Student: The target is a putative pre-16S rRNA nuclease from Aquificota.

Target sequence: MSRILGLDIGLKRIGVAVSDPFGVTATPLEFILNDEKVFEKINDLIKNYKISKIVIGLPLTLKGEEGEQARYTKEFVENLKNHIPQDIEIIFVDERFTSSLAEKTLLQTKKKNKKEKIDSLSAVFILQTYLDRLSFSNEATNYSY

Starting minibinder: MSLKDEMLELLEILDKLLKKMKSRKARRRRRLVKRYMRAMRRNPGAEYTIEDYAEMFQNILNQ

Folding the sequences together gives this model.
Amino acid sequence: MSRILGLDIGLKRIGVAVSDPFGVTATPLEFILNDEKVFEKINDLIKNYKISKIVIGLPLTLKGEEGEQARYTKEFVENLKNHIPQDIEIIFVDERFTSSLAEKTLLQTKKKNKKEKIDSLSAVFILQTYLDRLSFSNEATNYSY
Amino acid sequence: MSLKDEMLELLEILDKLLKKMKSRKARRRRRLVKRYMRAMRRNPGAEYTIEDYAEMFQNILNQ
């Protein structure tokens, strides 16, 4: 089964998370440096984890507008598309409405934890939010048979 | 009986056992168990490996 990759794109570092094969649980991976090899490393992840979809946090302003960070993120994604297989679906997740209490709890835990993969906790929030939305899709559950 | 059907039966048994435990951890694990059962049922054509099921159980236990 294919997996879903979650990315939190920053200027220096990219947080990374991956779904399990069932699309239920997001798990952090080590961050990637945002340098000349970033797209090569993302391609390695795509191959190693059999990624079919990439979910990316979009840091909109509180008013829902694309600020400098959101524009940078979209620019990064346009370049990423040129370096990965064309059949990989790319989905943006709106970071303004992190309505999950679990996400707020993990941010507080990140503040207290100093262990490996802590820089990827935002990517876990992004990916887990997306995975949670899939589990509540009424249109998918309303299909007969 | 397929491996998937056997795993769904095991998850149903685990759900019932966790229901009886009445701890916060048991409630979190139970919710995750239900999410996995729904994912497997919504995707009836999907085939999972033994390694995939092992990852699932590890995620449940890590709650």

Every structure and change in binding here is a computed prediction rather than a measurement. What happens when the binder takes Lys25 to Arg and Ile50 to Arg?

Tutor: The pair is predicted to be highly beneficial and becomes the running best. The starting design has no reliable placement on the target, and in the variant neither Arg25 in helix 2 nor Arg50 in helix 3 makes lasting target contact. Contacts therefore don't explain the gain, and neither change can take sole credit.

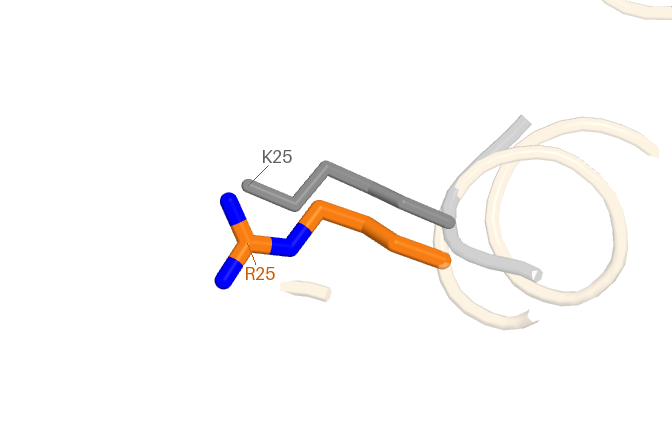
Binder Lys25 to Arg, old side chain gray and new orange; target residues, blue elsewhere, are too distant to draw. Throughout, dashed lines are the polar contacts of just the one model drawn; the text counts only contacts that most of the models share.

Student: With both arginines kept, what about Arg42 to Asn?

Tutor: It is predicted to be neutral, so the running best stands. In helix 2, Arg42 rests against the target's Asn138, which the shorter asparagine only grazes. That packing seems to contribute little.

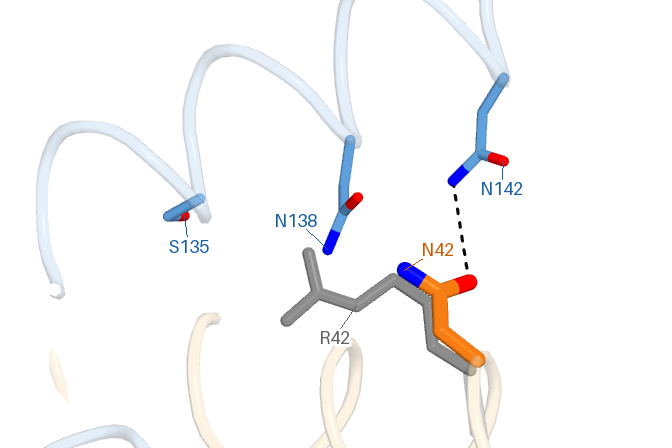
Binder Arg42 to Asn, with target Ser135, Asn138 and Asn142.

Student: And Tyr36 to Gln with Arg42 to Met?

Tutor: That variant is predicted to be severely damaging, and its placement becomes uncertain. Tyr36, in helix 2, hydrogen-bonds to the target's Asp20 and Thr25 and lies against Asp20, Phe22 and Val24. Glutamine can hydrogen-bond but has no ring to pack. That is the likelier cause, though Met42 may contribute.

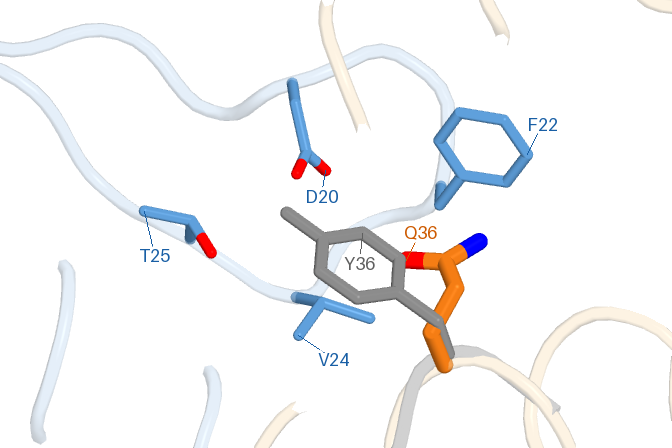
Binder Tyr36 to Gln, overlaid on the earlier pose, with target Asp20, Phe22, Val24 and Thr25.

Student: How does Tyr48 to Met fare?

Tutor: It is predicted to be very harmful. From the binder's loop, either side chain meets the target's Met1, Pro21 and Phe22, so no lost partner explains it. Perhaps a flat, rigid ring suits this nonpolar patch better than a flexible chain.

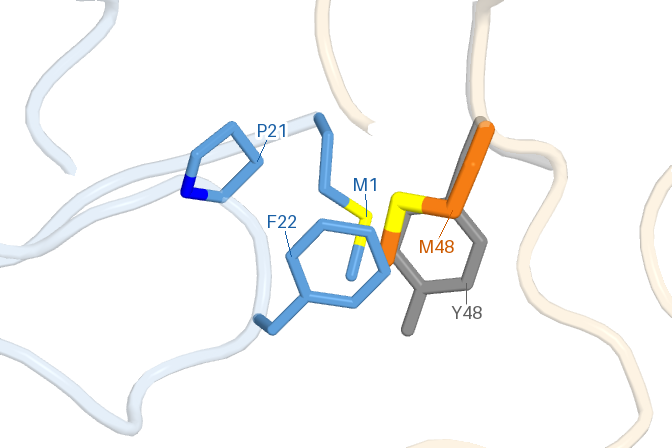
Binder Tyr48 to Met, with target Met1, Pro21 and Phe22.

Student: What about Leu32 to Trp plus Glu47 to Ser?

Tutor: Together they are predicted to be strongly deleterious. Leu32 in helix 2 skims the target's Val24 and Thr25, whereas tryptophan hydrogen-bonds to Thr25. Loop position 47 just brushes the target's Met1 either way. Tryptophan's bulk or the lost charge might outweigh the new bond, but the contacts don't settle it.

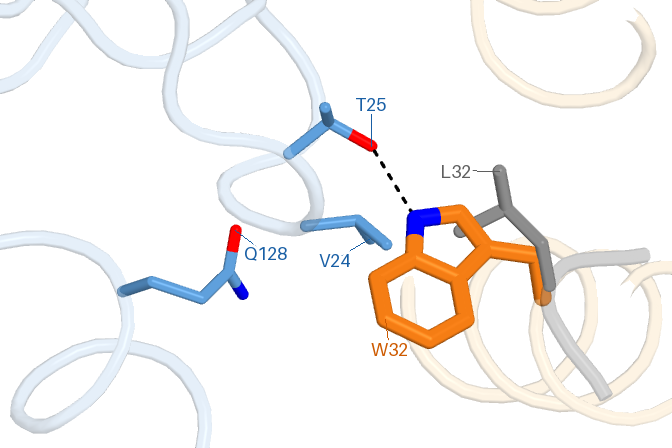
Binder Leu32 to Trp, with target Val24, Thr25 and Gln128.

Student: What does Met40 to Ile do?

Tutor: This change is predicted to be harmful. Both residues reach from helix 2 to the target's Phe22. Isoleucine is also hydrophobic, but it branches near the backbone and may mould to that ring less well.

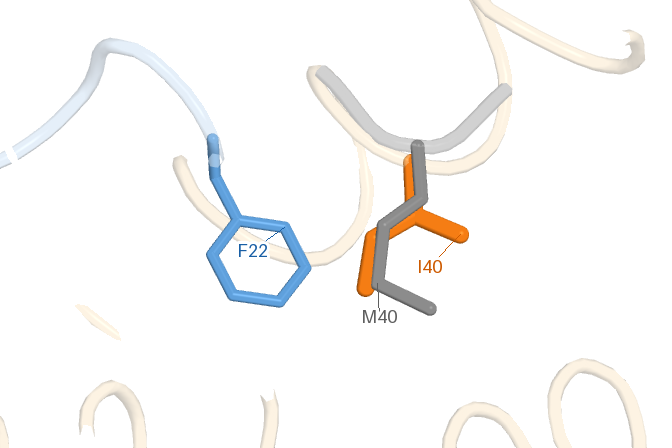
Binder Met40 to Ile, with target Phe22.

Student: And Arg42 to Glu with Tyr48 to Phe?

Tutor: The combination is predicted to be deleterious. Where Arg42 packs against the target's Asn138, Glu42 only brushes Asn138 and Asn142. Phe48 still meets the target's Met1, Pro21 and Phe22. The reversed charge, the missing hydroxyl or both could be responsible.

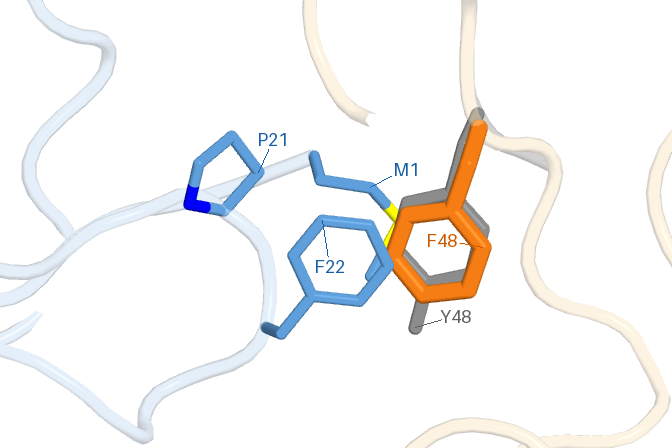
Binder Tyr48 to Phe, with target Met1, Pro21 and Phe22.

Student: What comes of Glu55 to Lys and Met56 to Phe?

Tutor: They are predicted to be very damaging, leaving no dependable binding arrangement. Both sit in helix 3. Glu55 forms a salt bridge with the target's Arg3 and lies against its Asp20, while Met56 meets the target's Phe22. Lysine could repel Arg3 and phenylalanine could crowd Phe22, but this variant cannot separate those effects.

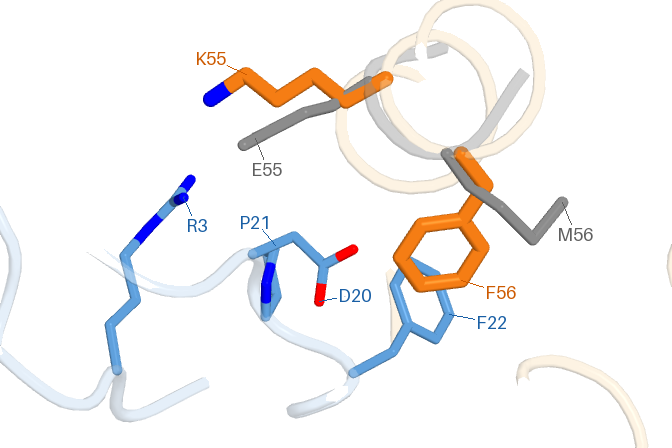
Binder Glu55 to Lys and Met56 to Phe, overlaid on the earlier pose, with target Arg3, Asp20, Pro21 and Phe22.

Student: And Glu55 to Lys alone?

Tutor: By itself it is predicted to be severely harmful, again with no reliable placement. This change is sufficient, probably because it replaces attraction to the target's Arg3 with repulsion. The effect of the binder's Phe56 remains unknown.

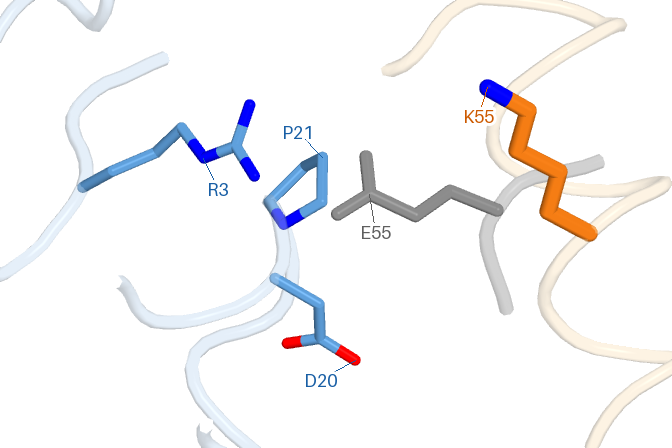
Binder Glu55 to Lys, with target Arg3, Asp20 and Pro21.

Student: How about Arg35 to Lys with Tyr48 to Phe?

Tutor: This pairing is predicted to be damaging. In helix 2, Lys35 preserves arginine's salt bridge to the target's Asp132 and adds packing against its Val24, while Phe48 keeps tyrosine's partners. The contacts show no obvious loss. Both variants carrying Phe48 fall behind, hinting that the hydroxyl matters, though neither isolates it.

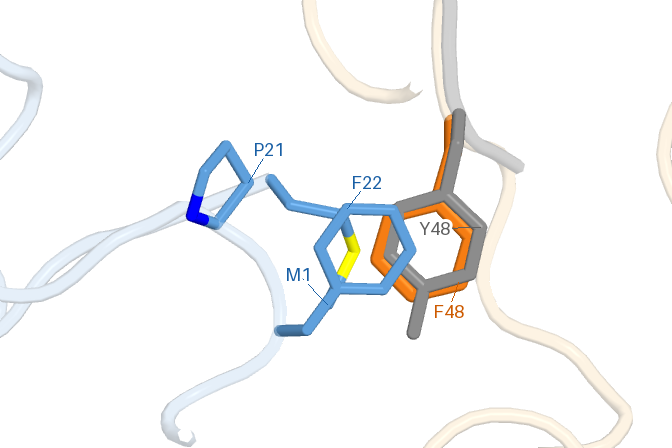
Binder Tyr48 to Phe, beside target Met1, Pro21 and Phe22.

Student: What about Arg35 to His and Met40 to Phe?

Tutor: They are predicted to be highly deleterious. His35 lies against the target's Val24 and Ser135 but loses the salt bridge to Asp132, as expected of a shorter, mostly uncharged residue. Phe40 still meets the target's Phe22. The lost bridge is a plausible cause, though extra bulk at position 40 may also cost something.

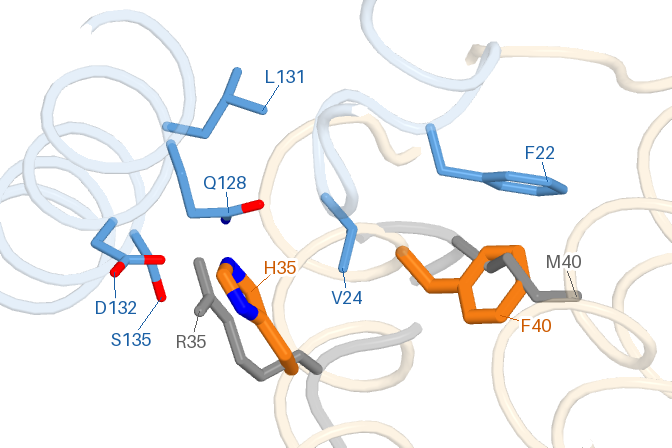
Binder Arg35 to His and Met40 to Phe, with target Phe22, Val24, Gln128, Leu131, Asp132 and Ser135.

Student: And Leu32 to Phe with Arg35 to Tyr?

Tutor: That variant is predicted to be harmful. Phe32 turns glancing contact with the target's Val24 and Thr25 into packing and also reaches its Gln128. Tyr35 rests against the target's Val24 and Ser135 but gives up the Asp132 bridge. Added packing apparently doesn't make up for the charge pair.

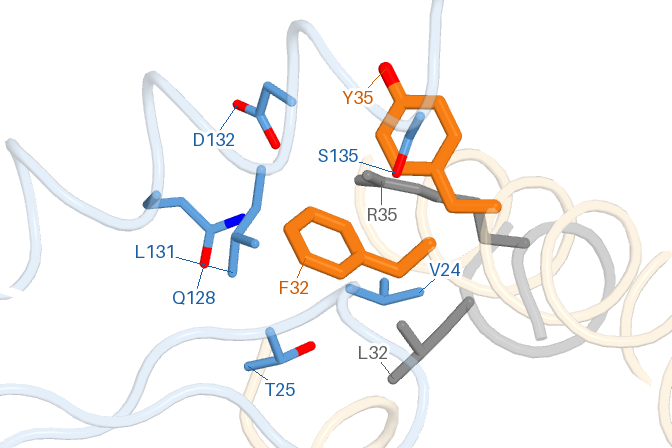
Binder Leu32 to Phe and Arg35 to Tyr, with target Val24, Thr25, Gln128, Leu131, Asp132 and Ser135.

Student: What does Lys19 to Ala do?

Tutor: It is predicted to be advantageous and joins Arg25 and Arg50 in the running best. Neither residue at this helix 1 position keeps contact with the target, so the interface offers no explanation. Alanine favors helices and may steady the binder's fold.

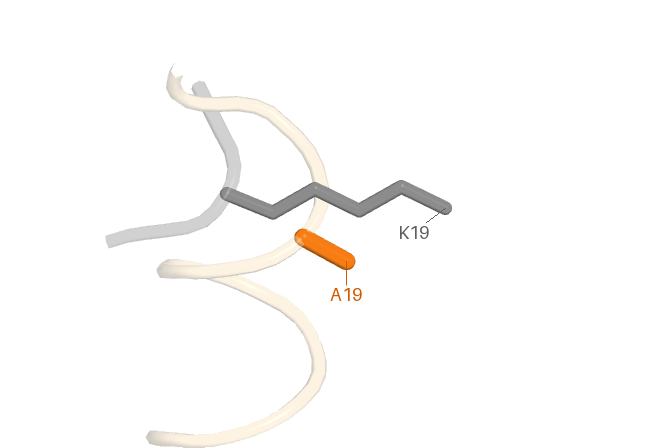
Binder Lys19 to Ala, with no target residue near enough to draw.

Student: With Ala19 in place, how does Met37 to Leu fare?

Tutor: The change is predicted to be deleterious. This helix 2 position has no persistent target contact before or after, so the cost may lie in the binder's own packing.

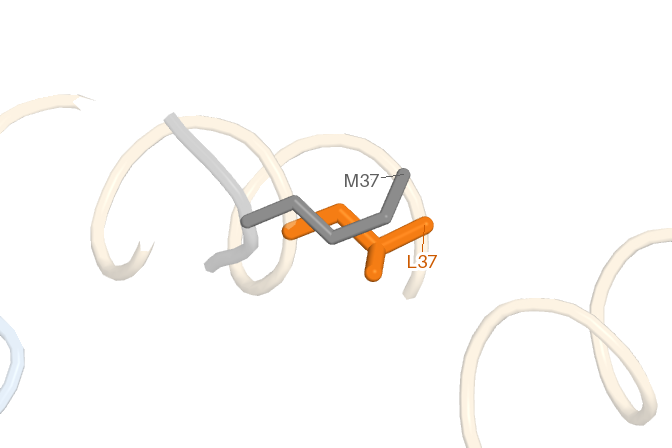
Binder Met37 to Leu, with no target residue near enough to draw.

Student: What about Tyr48 to Trp and Tyr53 to Val?

Tutor: Jointly they are predicted to be strongly damaging, and the binder can no longer be placed reliably. In the running best, Tyr48 covers the target's Met1 and Phe22, and Tyr53 in helix 3 also meets Phe22. Enlarging one side chain while shrinking the other may spoil the fit around that ring.

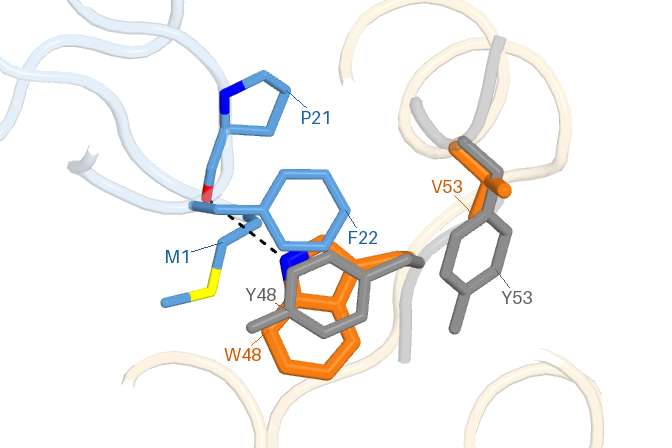
Binder Tyr48 to Trp and Tyr53 to Val, with target Met1, Pro21 and Phe22.

Student: And Arg30 to Leu with Tyr48 to Trp?

Tutor: This pair is predicted to be harmful. Position 30 in helix 2 has no lasting target contact either way. Trp48 retains the target's Met1 and Phe22 and adds Pro21, so contacts don't explain the decline. Since tryptophan can sit at the interface here, Val53 probably contributes to the previous variant's larger loss.

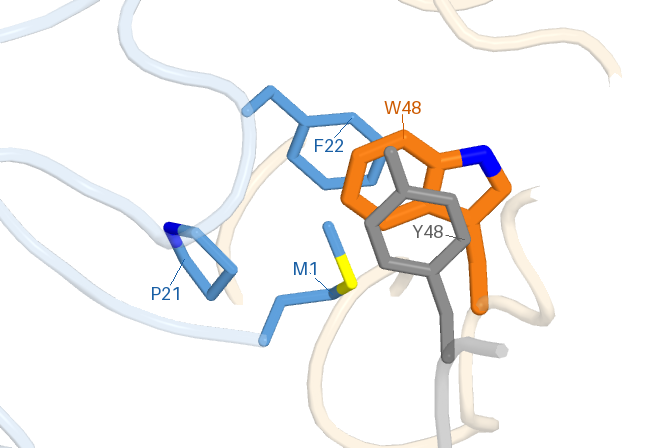
Binder Tyr48 to Trp, with target Met1, Pro21 and Phe22.

Student: Which design is best overall?

Tutor: The one combining Lys19 to Ala, Lys25 to Arg and Ile50 to Arg. Relative to the start, these changes are predicted to be highly beneficial and give a confidently modelled interface, although none makes steady target contact.

Final sequence: MSLKDEMLELLEILDKLLAKMKSRRARRRRRLVKRYMRAMRRNPGAEYTREDYAEMFQNILNQ

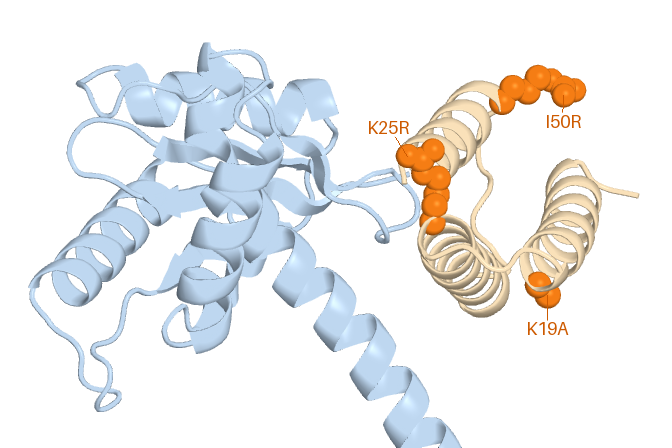
The final complex, target pale blue and binder pale orange, with side chains that differ from the start as orange spheres.

Student: So what does this target want from a binder?

Tutor: The predictions favor aromatic and flexible nonpolar side chains around the target's Phe22, supplied by the binder's Tyr36, Met40, Tyr48, Tyr53 and Met56. Beside them, binder Ala46 meets target Met1, and binder Asp52 meets target Pro21 and Phe22.

They also favor matched polar partners: an acid at binder position 55 for target Arg3, arginine at 35 for target Asp132, and hydrogen bonds from binder Tyr36 to target Asp20 and Thr25 and from binder Asn59 to target Asp20. Binder position 42 tolerates asparagine, and away from the interface Ala19, Arg25, Met37 and Arg50 are worth keeping.

The predictions argue against lysine at binder position 55, isoleucine at 40 and methionine at 48. Less certainly, because the changes come in pairs, they disfavor other rings at 48, replacing Tyr36, Tyr53 or Arg35, and bulky aromatics at 32, even where these add contacts.